An arginine just after a pair of cysteines stands out on the surface of this target, a segment of mouse RanBP-type and C3HC4-type zinc finger-containing protein 1. The site spans the cysteine-rich loops around that arginine and a nearby helix, and the binder is an antibody Fv.

Target: GPLGSPEPVGWQCPGCTFINKPTRPGCEMCCRARPETYQIPASYQPDEEERARLAGEEEALRQYQQ

Starting binder: VH: QVQLQQPGAELVKPGASVKLSCKASGYTLTFSFVHWVKQRPGRGLEWIGRIGIDSGYTAYNEKFKSKATLTVDKPSSTAYMALSSLTSADSAVYYCARVDFFGNSEELYWGQGTTLTVSS VL: QAVVTQESALTTSPGETVTLTCRSSTGAVTDDHSVNWVQEKPDHLFTGLIGGKGKRFPGVPARFSGSLIGDKAALTITGGQTEDEAIYFCALVYSKALVFGGGTKLTVL

Here is the predicted structure of the unmutated complex.
């Protein structure tokens, strides 16, 4: 992008090139799993939508386990 | 456990359409996909397409683009595949397979399949 | 159109190690193909074994492992059991499409 613009944060799907947010465990477009080599940046702060999704996943795990 | 419920059998006439269902029971993750797969007796598997439960995004095997339409009803956790202009070549067992992504793991669940018979 | 090829049939014995392979017509199989392995037992019972990251799905016995060997994907069963007699399919992702192999019938004598 232009000088001073930050690059999008996330992982690029190796098969379809879609850039997925760091916390997505699979590609939104093609269903490939997030690469094992991808490291979520330590300083990354999930946005409101991501936090809501992660909370829903946590609730689903609780129900799955008991 | 998540279980995928499909009707056991459907009998339809040539030229008609049918809408096959795949209902998840138990918990439902927010980031999930449902694949649809065709198996003819004694043969291998053909991928028809997939739909993202959260996004509604679809992808189709070119062979099936004019035959199949995938939809989802989020409140009921039910995926659907509509097959149009049915012929005897569409007689097969149709499976749904759900991929759930959860943190660093994947889970894969298969339905028991619906046997579709297209007969005059 | 990509074609995914598997051995038609293999025979093994209880306790033996057997490796099933999965080849792509487009070239070497890589991590980008997101290889999955699925088991079909009698009466159309399908169970996922290995996911796109090359790891076992939850509940899958440790004797099953997935890998890339040379240009092919491989499913290795270390110390096969009689209940492992089944048909095994691999599936590869190409761009946005998924393609199944023809399946390998494993007989355990």
């Amino acid at each position: 992008g232009p000088l001073g613009s930050p690059e999008p944060v996330g992982w690029q799907c190796p098969g379809c090139t879609f850039i997925n947010k760091p916390t997505r465990p699979g590609c939104e477009m093609c269903c490939r799993a997030r690469p094992e080599t991808y490291q979520i940046p330590a300083s990354y702060q999930p946005d409101e939508e991501e936090r809501a999704r992660l909370a829903g996943e946590e609730e689903a795990l609780r129900q799955y386990q008991q | 456990q998540v279980q995928l419920q499909q009707p056991g059998a459907e009998l339809v006439k040539p030229g008609a359409s049918v809408k096959l269902s795949c209902k998840a029971s138990g918990y439902t993750l927010t980031f999930s996909f449902v694949h649809w797969v065709k198996q003819r007796p004694g043969r291998g598997l053909e991928w028809i397409g997939r739909i993202g439960i959260d996004s509604g995004y679809t992808a189709y095997n070119e062979k099936f683009k004019s035959k199949a339409t995938l939809t989802v009803d989020k409140p009921s956790s039910t995926a659907y595949m509509a097959l149009s202009s049915l012929t005897s070549a569409d007689s097969a067992v149709y499976y749904c397979a759900r991929v759930d992504f959860f943190g660093n793991s994947e889970e894969l669940y298969w339905g028991q399949g619906t046997t579709l018979t297209v007969s005059s | 159109q990509a074609v995914v090829t598997q051995e038609s049939a293999l025979t093994t014995s209880p306790g033996e190690t057997v490796t099933l392979t999965c080849r792509s017509s487009t070239g070497a199989v890589t991590d980008d193909h997101s290889v999955n392995w699925v088991q079909e037992k009698p009466d159309h019972l399908f169970t996922g074994l290995i996911g796109g990251k090359g790891k076992r799905f939850p509940g899958v016995p440790a004797r099953f492992s997935g890998s890339l060997i040379g240009d092919k994907a491989a499913l290795t069963i270390t110390g096969g059991q009689t209940e492992d007699e089944a048909i095994y399919f691999c599936a590869l992702v190409y761009s946005k499409a998924l393609v199944f192999g023809g399946g390998t019938k494993l007989t355990v004598l």

Every structure here is computed, and each change in binding reflects a model's judgment of the interface, not a measurement. H: and L: mark the binder's heavy and light chains, each numbered sequentially, and unprefixed residues belong to the target.

Initially, the light chain hydrogen-bonds to that arginine, Arg32, while heavy-chain phenylalanines cover the Arg24–Ala33 loop and reach the helix. Each step mutates the incumbent, the best design so far.

How does H:p.Leu29Val/H:p.Phe101Leu alter the interaction with the target?

Prediction: It leaves the interaction essentially unaltered, so the incumbent stays. In CDR-H1, valine keeps leucine's contact with Ala60. In CDR-H3, H:Leu101 still meets Pro25 and Ala33 but gives up Gly26 and Cys31, suggesting that a smaller hydrophobic group can suffice.

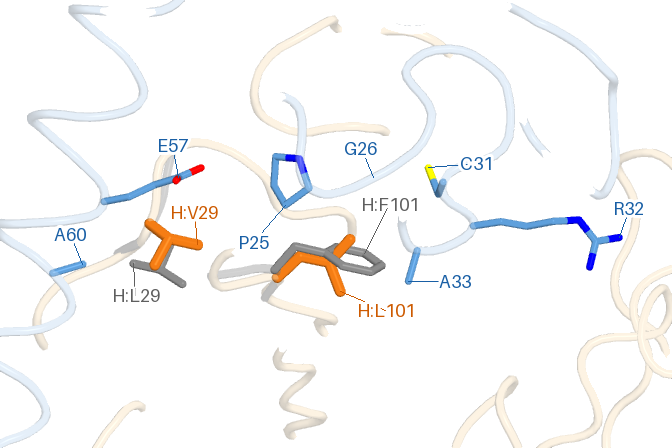
H:p.Phe101Leu and H:p.Leu29Val with Pro25, Ala33 and Ala60, showing old side chains in gray, new ones in orange and target residues in blue. In every panel, a dashed line is a polar contact in that particular model; a bond that most other predictions lack is treated as absent in the text.

How does H:p.Tyr27Met/H:p.Val99Tyr/L:p.Lys96Ile compare with the incumbent?

Prediction: It probably underperforms. Originally H:Tyr27 rests on Ala60, H:Val99 on Cys31, and L:Lys96 grazes Cys16, Met29 and Cys30. The variant cannot be placed reliably. Tyrosine might crowd the space beside Cys31, but no single mutation can be blamed.

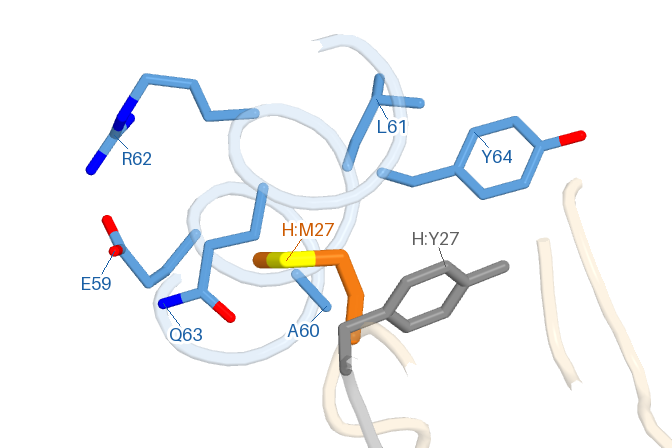
H:p.Tyr27Met near Ala60 and Gln63, with the variant overlaid on the earlier pose.

Does H:p.Leu29Ser/H:p.Phe33Tyr improve or worsen binding?

Prediction: Neither; it looks neutral and is not kept. In CDR-H1, the small serine only brushes Ala60, and H:Tyr33 keeps Cys31 but loses Glu28. Neighboring residues gain contact with the helix while losing some with the loop, changes that may cancel.

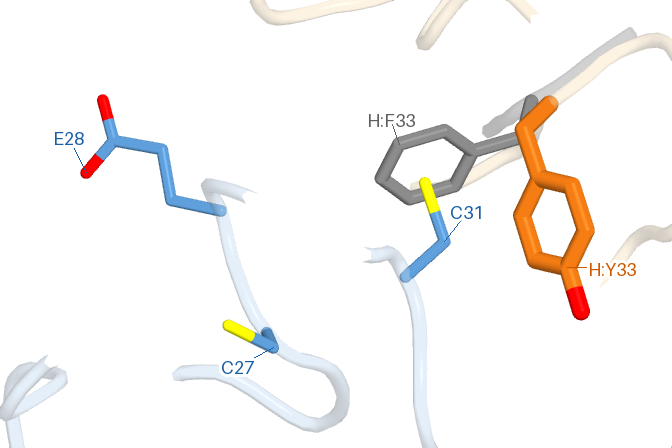
H:p.Phe33Tyr beside Cys27, Glu28 and Cys31.

Is H:p.His35Phe/H:p.Phe102Ile/L:p.Ser34Ala worth pursuing?

Prediction: Not for binding, which is about unchanged. H:Phe35 sits against Cys31, which histidine only skimmed. H:Ile102 retains Leu61 but loses Glu57, and L:Ala34 drops serine's faint contact with Arg32. Added hydrophobic contact in one place may offset the losses elsewhere.

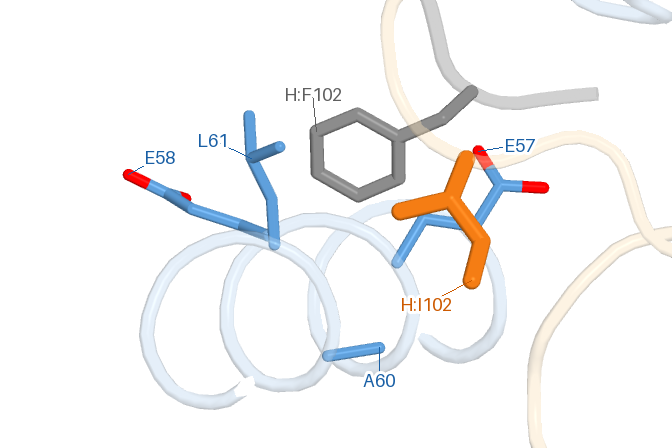
H:p.Phe102Ile with Glu57, Ala60 and Leu61.

What does H:p.Glu106Gln do to the interaction?

Prediction: The interaction is enhanced, and this becomes the incumbent. Either side chain at this CDR-H3 position only grazes Ala33, so direct contact does not explain the gain. Elsewhere, L:Pro58 meets Tyr64 and L:Lys53 leaves Ala33. Removing a negative charge may help against a glutamate-rich target.

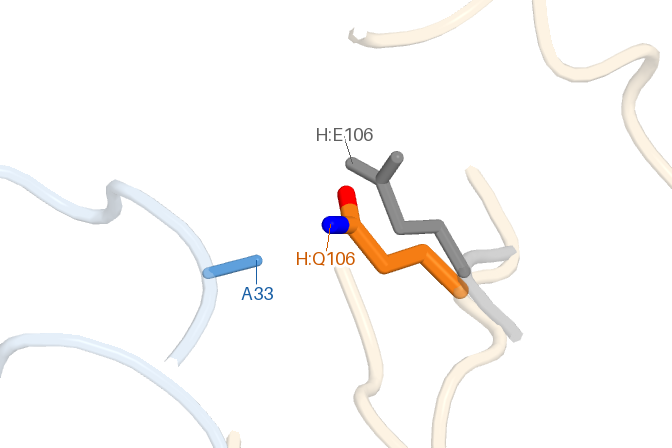
H:p.Glu106Gln beside Ala33, with the old binder overlaid on the new pose.

How does H:p.Phe33Ile/L:p.Asp32Gln fare against the incumbent?

Prediction: It probably falls short. In the incumbent, H:Phe33 covers Cys27, Glu28 and Cys31, and L:Asp32 in CDR-L1 makes a backbone hydrogen bond with Arg32. The variant has no dependable pose. A branched side chain may replace the flat ring poorly, although either mutation could be responsible.

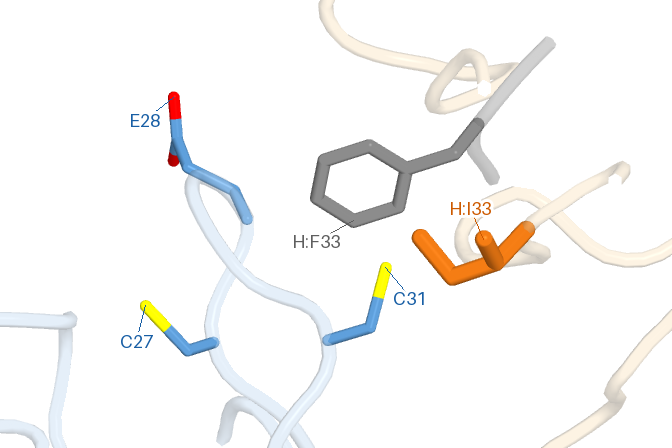
H:p.Phe33Ile with Cys27, Glu28 and Cys31.

Can you tell whether H:p.Leu29Asn/L:p.Ser34Glu helps or hurts binding?

Prediction: It helps, and both mutations are carried forward. H:Asn29 trades leucine's packing against Ala52 and Arg53 for light contact along the helix. In CDR-L1, glutamate lies against Arg32, where serine had no lasting contact, and H:Glu107 regains Tyr64. Placing an acid beside the arginine is a plausible reason, though it is not tested alone.

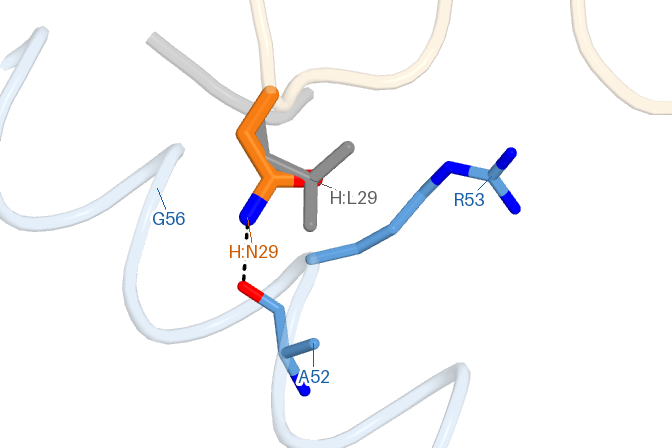
H:p.Leu29Asn with Ala52, Arg53 and Gly56.

Does H:p.Phe102Pro/H:p.Glu107Asn merit pursuing?

Prediction: No, it binds far worse. Both CDR-H3 residues face the helix in the incumbent, H:Phe102 touching Glu57, Ala60 and Tyr64, and H:Glu107 touching Tyr64. No trustworthy pose emerges for the variant. Proline removes a broad ring and restricts the backbone, which may unsettle the loop.

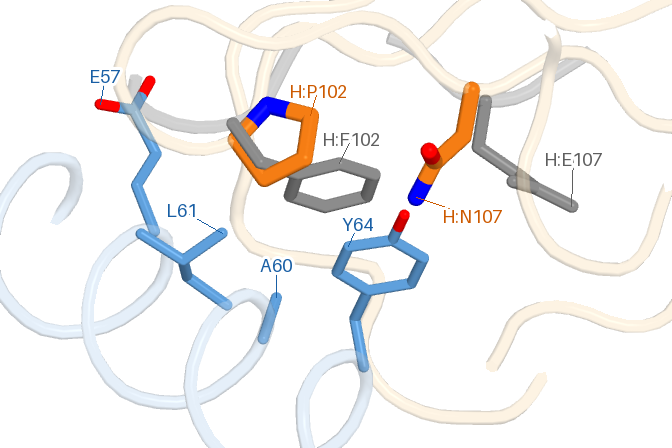
H:p.Phe102Pro/H:p.Glu107Asn with Glu57, Ala60, Leu61 and Tyr64.

How does L:p.Tyr94Ile/L:p.Ser95Gly/L:p.Lys96Leu change the interaction?

Prediction: It strengthens the interaction, giving a new incumbent. In CDR-L3, isoleucine brushes Arg32, which tyrosine did not steadily reach. Glycine preserves the backbone hydrogen bond to Arg32, and leucine takes over lysine's contact with Cys16. An uncharged side chain may suit that cysteine better, but the credit belongs to the set, which succeeds despite heavy-chain losses at Cys27 and Tyr64.

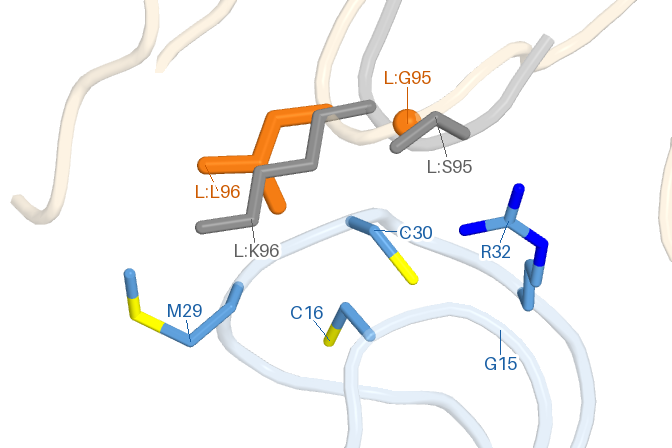
L:p.Lys96Leu and L:p.Ser95Gly with Cys16, Met29, Cys30 and Arg32.

How does H:p.Gly52Leu/H:p.Tyr57Ile measure up to the incumbent?

Prediction: It probably outperforms it and takes its place. In CDR-H2, leucine reaches Glu28, where glycine offered no side chain. Isoleucine keeps Glu28 while giving up tyrosine's contacts with Phe18 and Met29. H:Arg50 gains Cys31 as H:Phe101 loses it. The aliphatic pair may fit well around the carbon stem of Glu28.

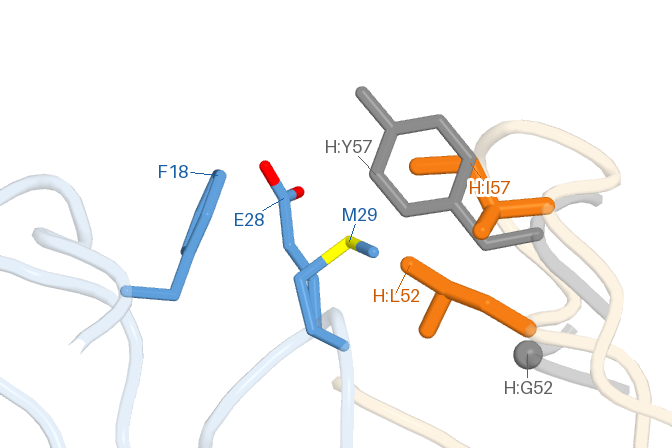
H:p.Tyr57Ile and H:p.Gly52Leu with Phe18, Glu28 and Met29.

Is binding improved or worsened by H:p.Phe102Pro/H:p.Ser105Ile/L:p.His33Asn?

Prediction: It is greatly worsened. Proline keeps Ala60 and Leu61 but loses Glu57 and Tyr64. H:Ile105 adds only a glancing contact with Leu61, and L:Asn33, like histidine, stays off the target. H:Phe31 and H:Phe33 both leave Glu28, and new contacts elsewhere, including a salt bridge from H:Asp54 to Arg24, apparently cannot compensate.

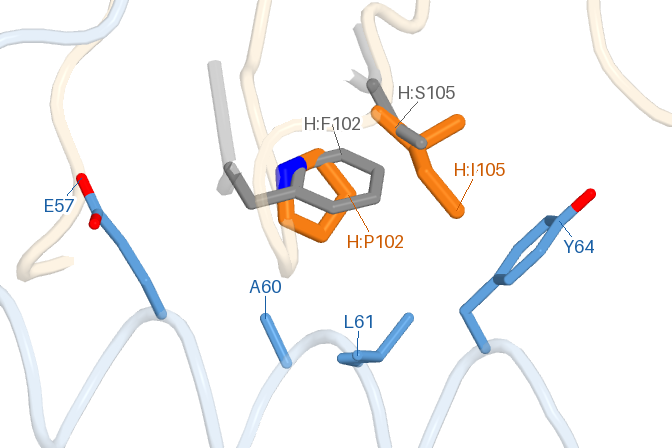
H:p.Phe102Pro and H:p.Ser105Ile with Glu57, Ala60, Leu61 and Tyr64.

Is the H:p.Phe31Tyr variant worth taking further?

Prediction: No, it binds worse. Tyrosine keeps Pro25 and Gly26 and gains a hydrogen bond to the Cys27 backbone, but loses Arg24, Glu28 and Arg53. H:Phe33 also loses Glu28. Accommodating the hydroxyl may shift this CDR-H1 ring, costing more in packing than the bond returns.

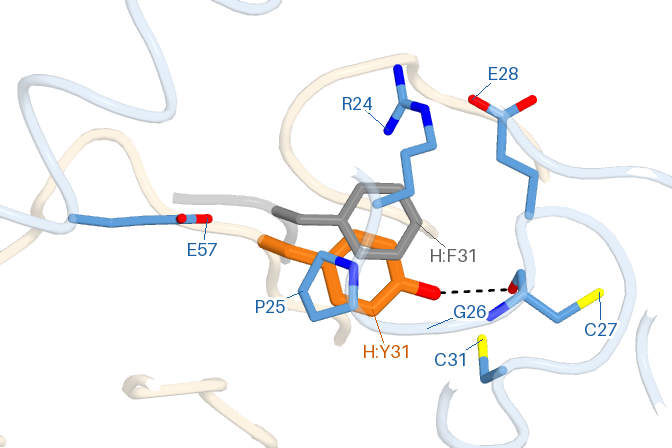
H:p.Phe31Tyr with Arg24, Pro25, Gly26, Cys27 and Glu28.

What effect does H:p.Phe33Glu/L:p.Pro58Phe have on the interaction?

Prediction: The interaction is sharply diminished. Where phenylalanine covered Glu28 and Cys31, glutamate only skims Cys27 and Cys31, and other loop contacts fall away. L:Phe58 in CDR-L2 meets Tyr64 more fully than proline did. A likely cause is the loss of the ring, compounded by a negative charge near Glu28.

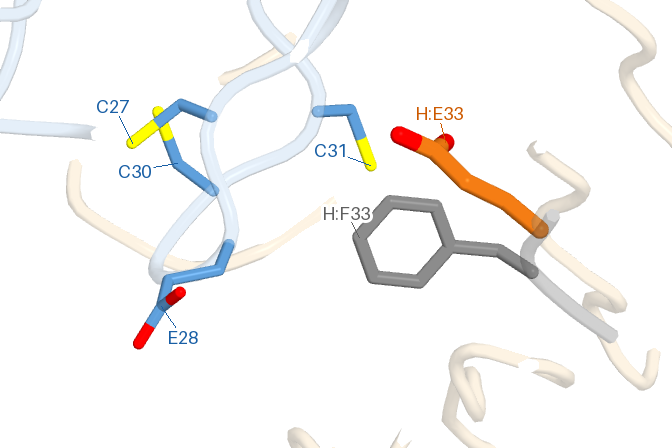
H:p.Phe33Glu with Cys27, Glu28, Cys30 and Cys31.

Where does H:p.Thr28Ile/H:p.Phe101Trp/L:p.Ile94Glu stand relative to the incumbent?

Prediction: It probably ranks below it. H:Ile28 firms up threonine's light contacts with Gly56, Glu59 and Ala60, and L:Glu94, like isoleucine, only brushes Arg32. H:Trp101 keeps Pro25 and Gly26 but loses Ala33, while other residues lose Arg53, Glu28 and Glu36. Tryptophan may be too bulky here, though its effect is not isolated.

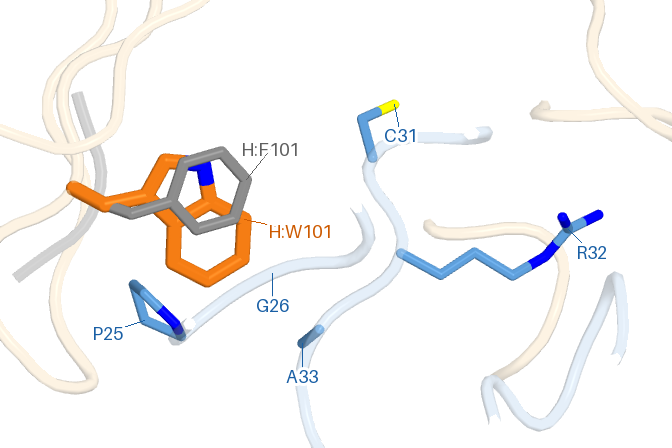
H:p.Phe101Trp with Pro25, Gly26 and Ala33.

Does H:p.Phe102Pro by itself improve or worsen binding?

Prediction: It worsens it. Proline retains Tyr64 but loses Glu57, Ala60 and Leu61. Nearby, H:Phe101 loses Ala33 and H:Asn104 loses Glu36, suggesting a wider disturbance of CDR-H3. Since isoleucine was tolerated here in an earlier combination, proline's backbone constraint may matter as much as the missing ring.

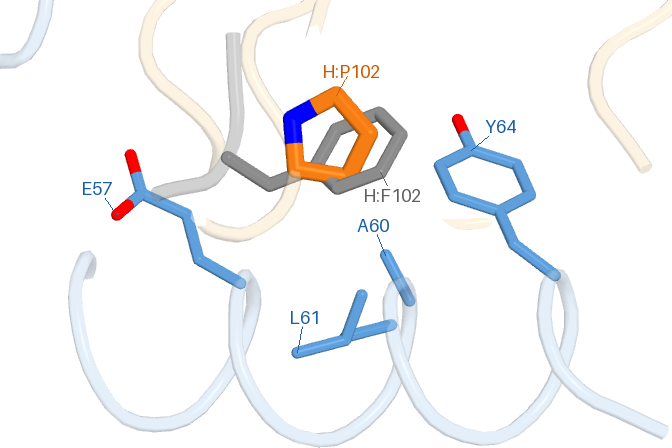
H:p.Phe102Pro with Glu57, Ala60, Leu61 and Tyr64.

Would you pursue H:p.Tyr27Trp/L:p.Lys53Thr for binding?

Prediction: No, it binds more weakly. Neither the CDR-H1 position nor the CDR-L2 position holds a steady contact with the target before or after mutation, so the contacts leave this result unexplained.

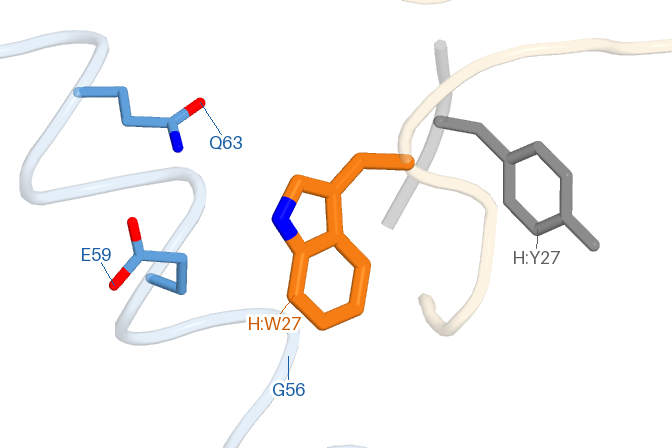
H:p.Tyr27Trp with Gly56, Glu59 and Gln63.

The best design overall is the incumbent reached with H:p.Gly52Leu/H:p.Tyr57Ile, which also carries H:p.Leu29Asn/H:p.Glu106Gln/L:p.Ser34Glu/L:p.Tyr94Ile/L:p.Ser95Gly/L:p.Lys96Leu. Its interface is modelled with confidence, and it is predicted to bind far better than the starting binder.

Final binder: VH: QVQLQQPGAELVKPGASVKLSCKASGYTNTFSFVHWVKQRPGRGLEWIGRILIDSGITAYNEKFKSKATLTVDKPSSTAYMALSSLTSADSAVYYCARVDFFGNSQELYWGQGTTLTVSS VL: QAVVTQESALTTSPGETVTLTCRSSTGAVTDDHEVNWVQEKPDHLFTGLIGGKGKRFPGVPARFSGSLIGDKAALTITGGQTEDEAIYFCALVIGLALVFGGGTKLTVL

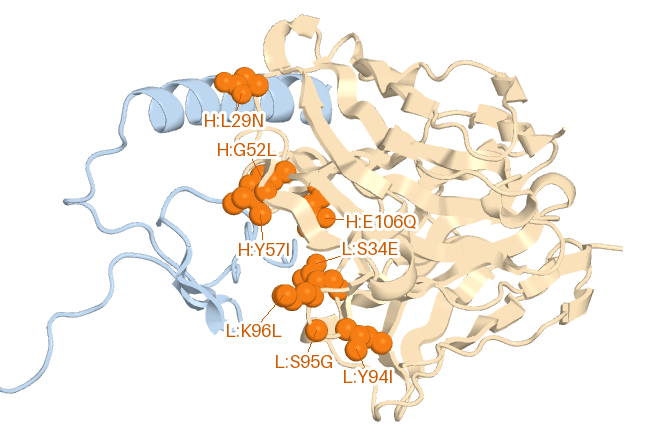
The final complex, with the target in pale blue, the binder in pale orange and side chains that differ from the start as orange spheres.

For this target, the predictions favor hydrophobic cover over the Arg24–Ala33 loop: H:Phe31 across Arg24 to Gly26, an aromatic ring at H:33 against Cys31, and H:Phe101 over Pro25 and Ala33, with leucine apparently tolerated there. H:Leu52 and H:Ile57 together flank Glu28, and L:Leu96 covers Cys16. The helix face from Glu57 to Tyr64 suits a sizable hydrophobic side chain at H:102.

The favored polar arrangement places L:Glu34 beside Arg32, with backbone hydrogen bonds to that arginine from L:Asp32, L:Val93 and L:Gly95. H:Arg50 bonds to the Met29 backbone, salt bridges join H:Asp54 to Arg53 and L:Lys55 to Glu36, and neutral glutamine is preferred to glutamate at H:106.

The predictions argue most directly against proline at H:102 and tyrosine at H:31. On the weaker evidence of combined mutations, they also discourage isoleucine or glutamate at H:33 and extra bulk at H:99 or H:101.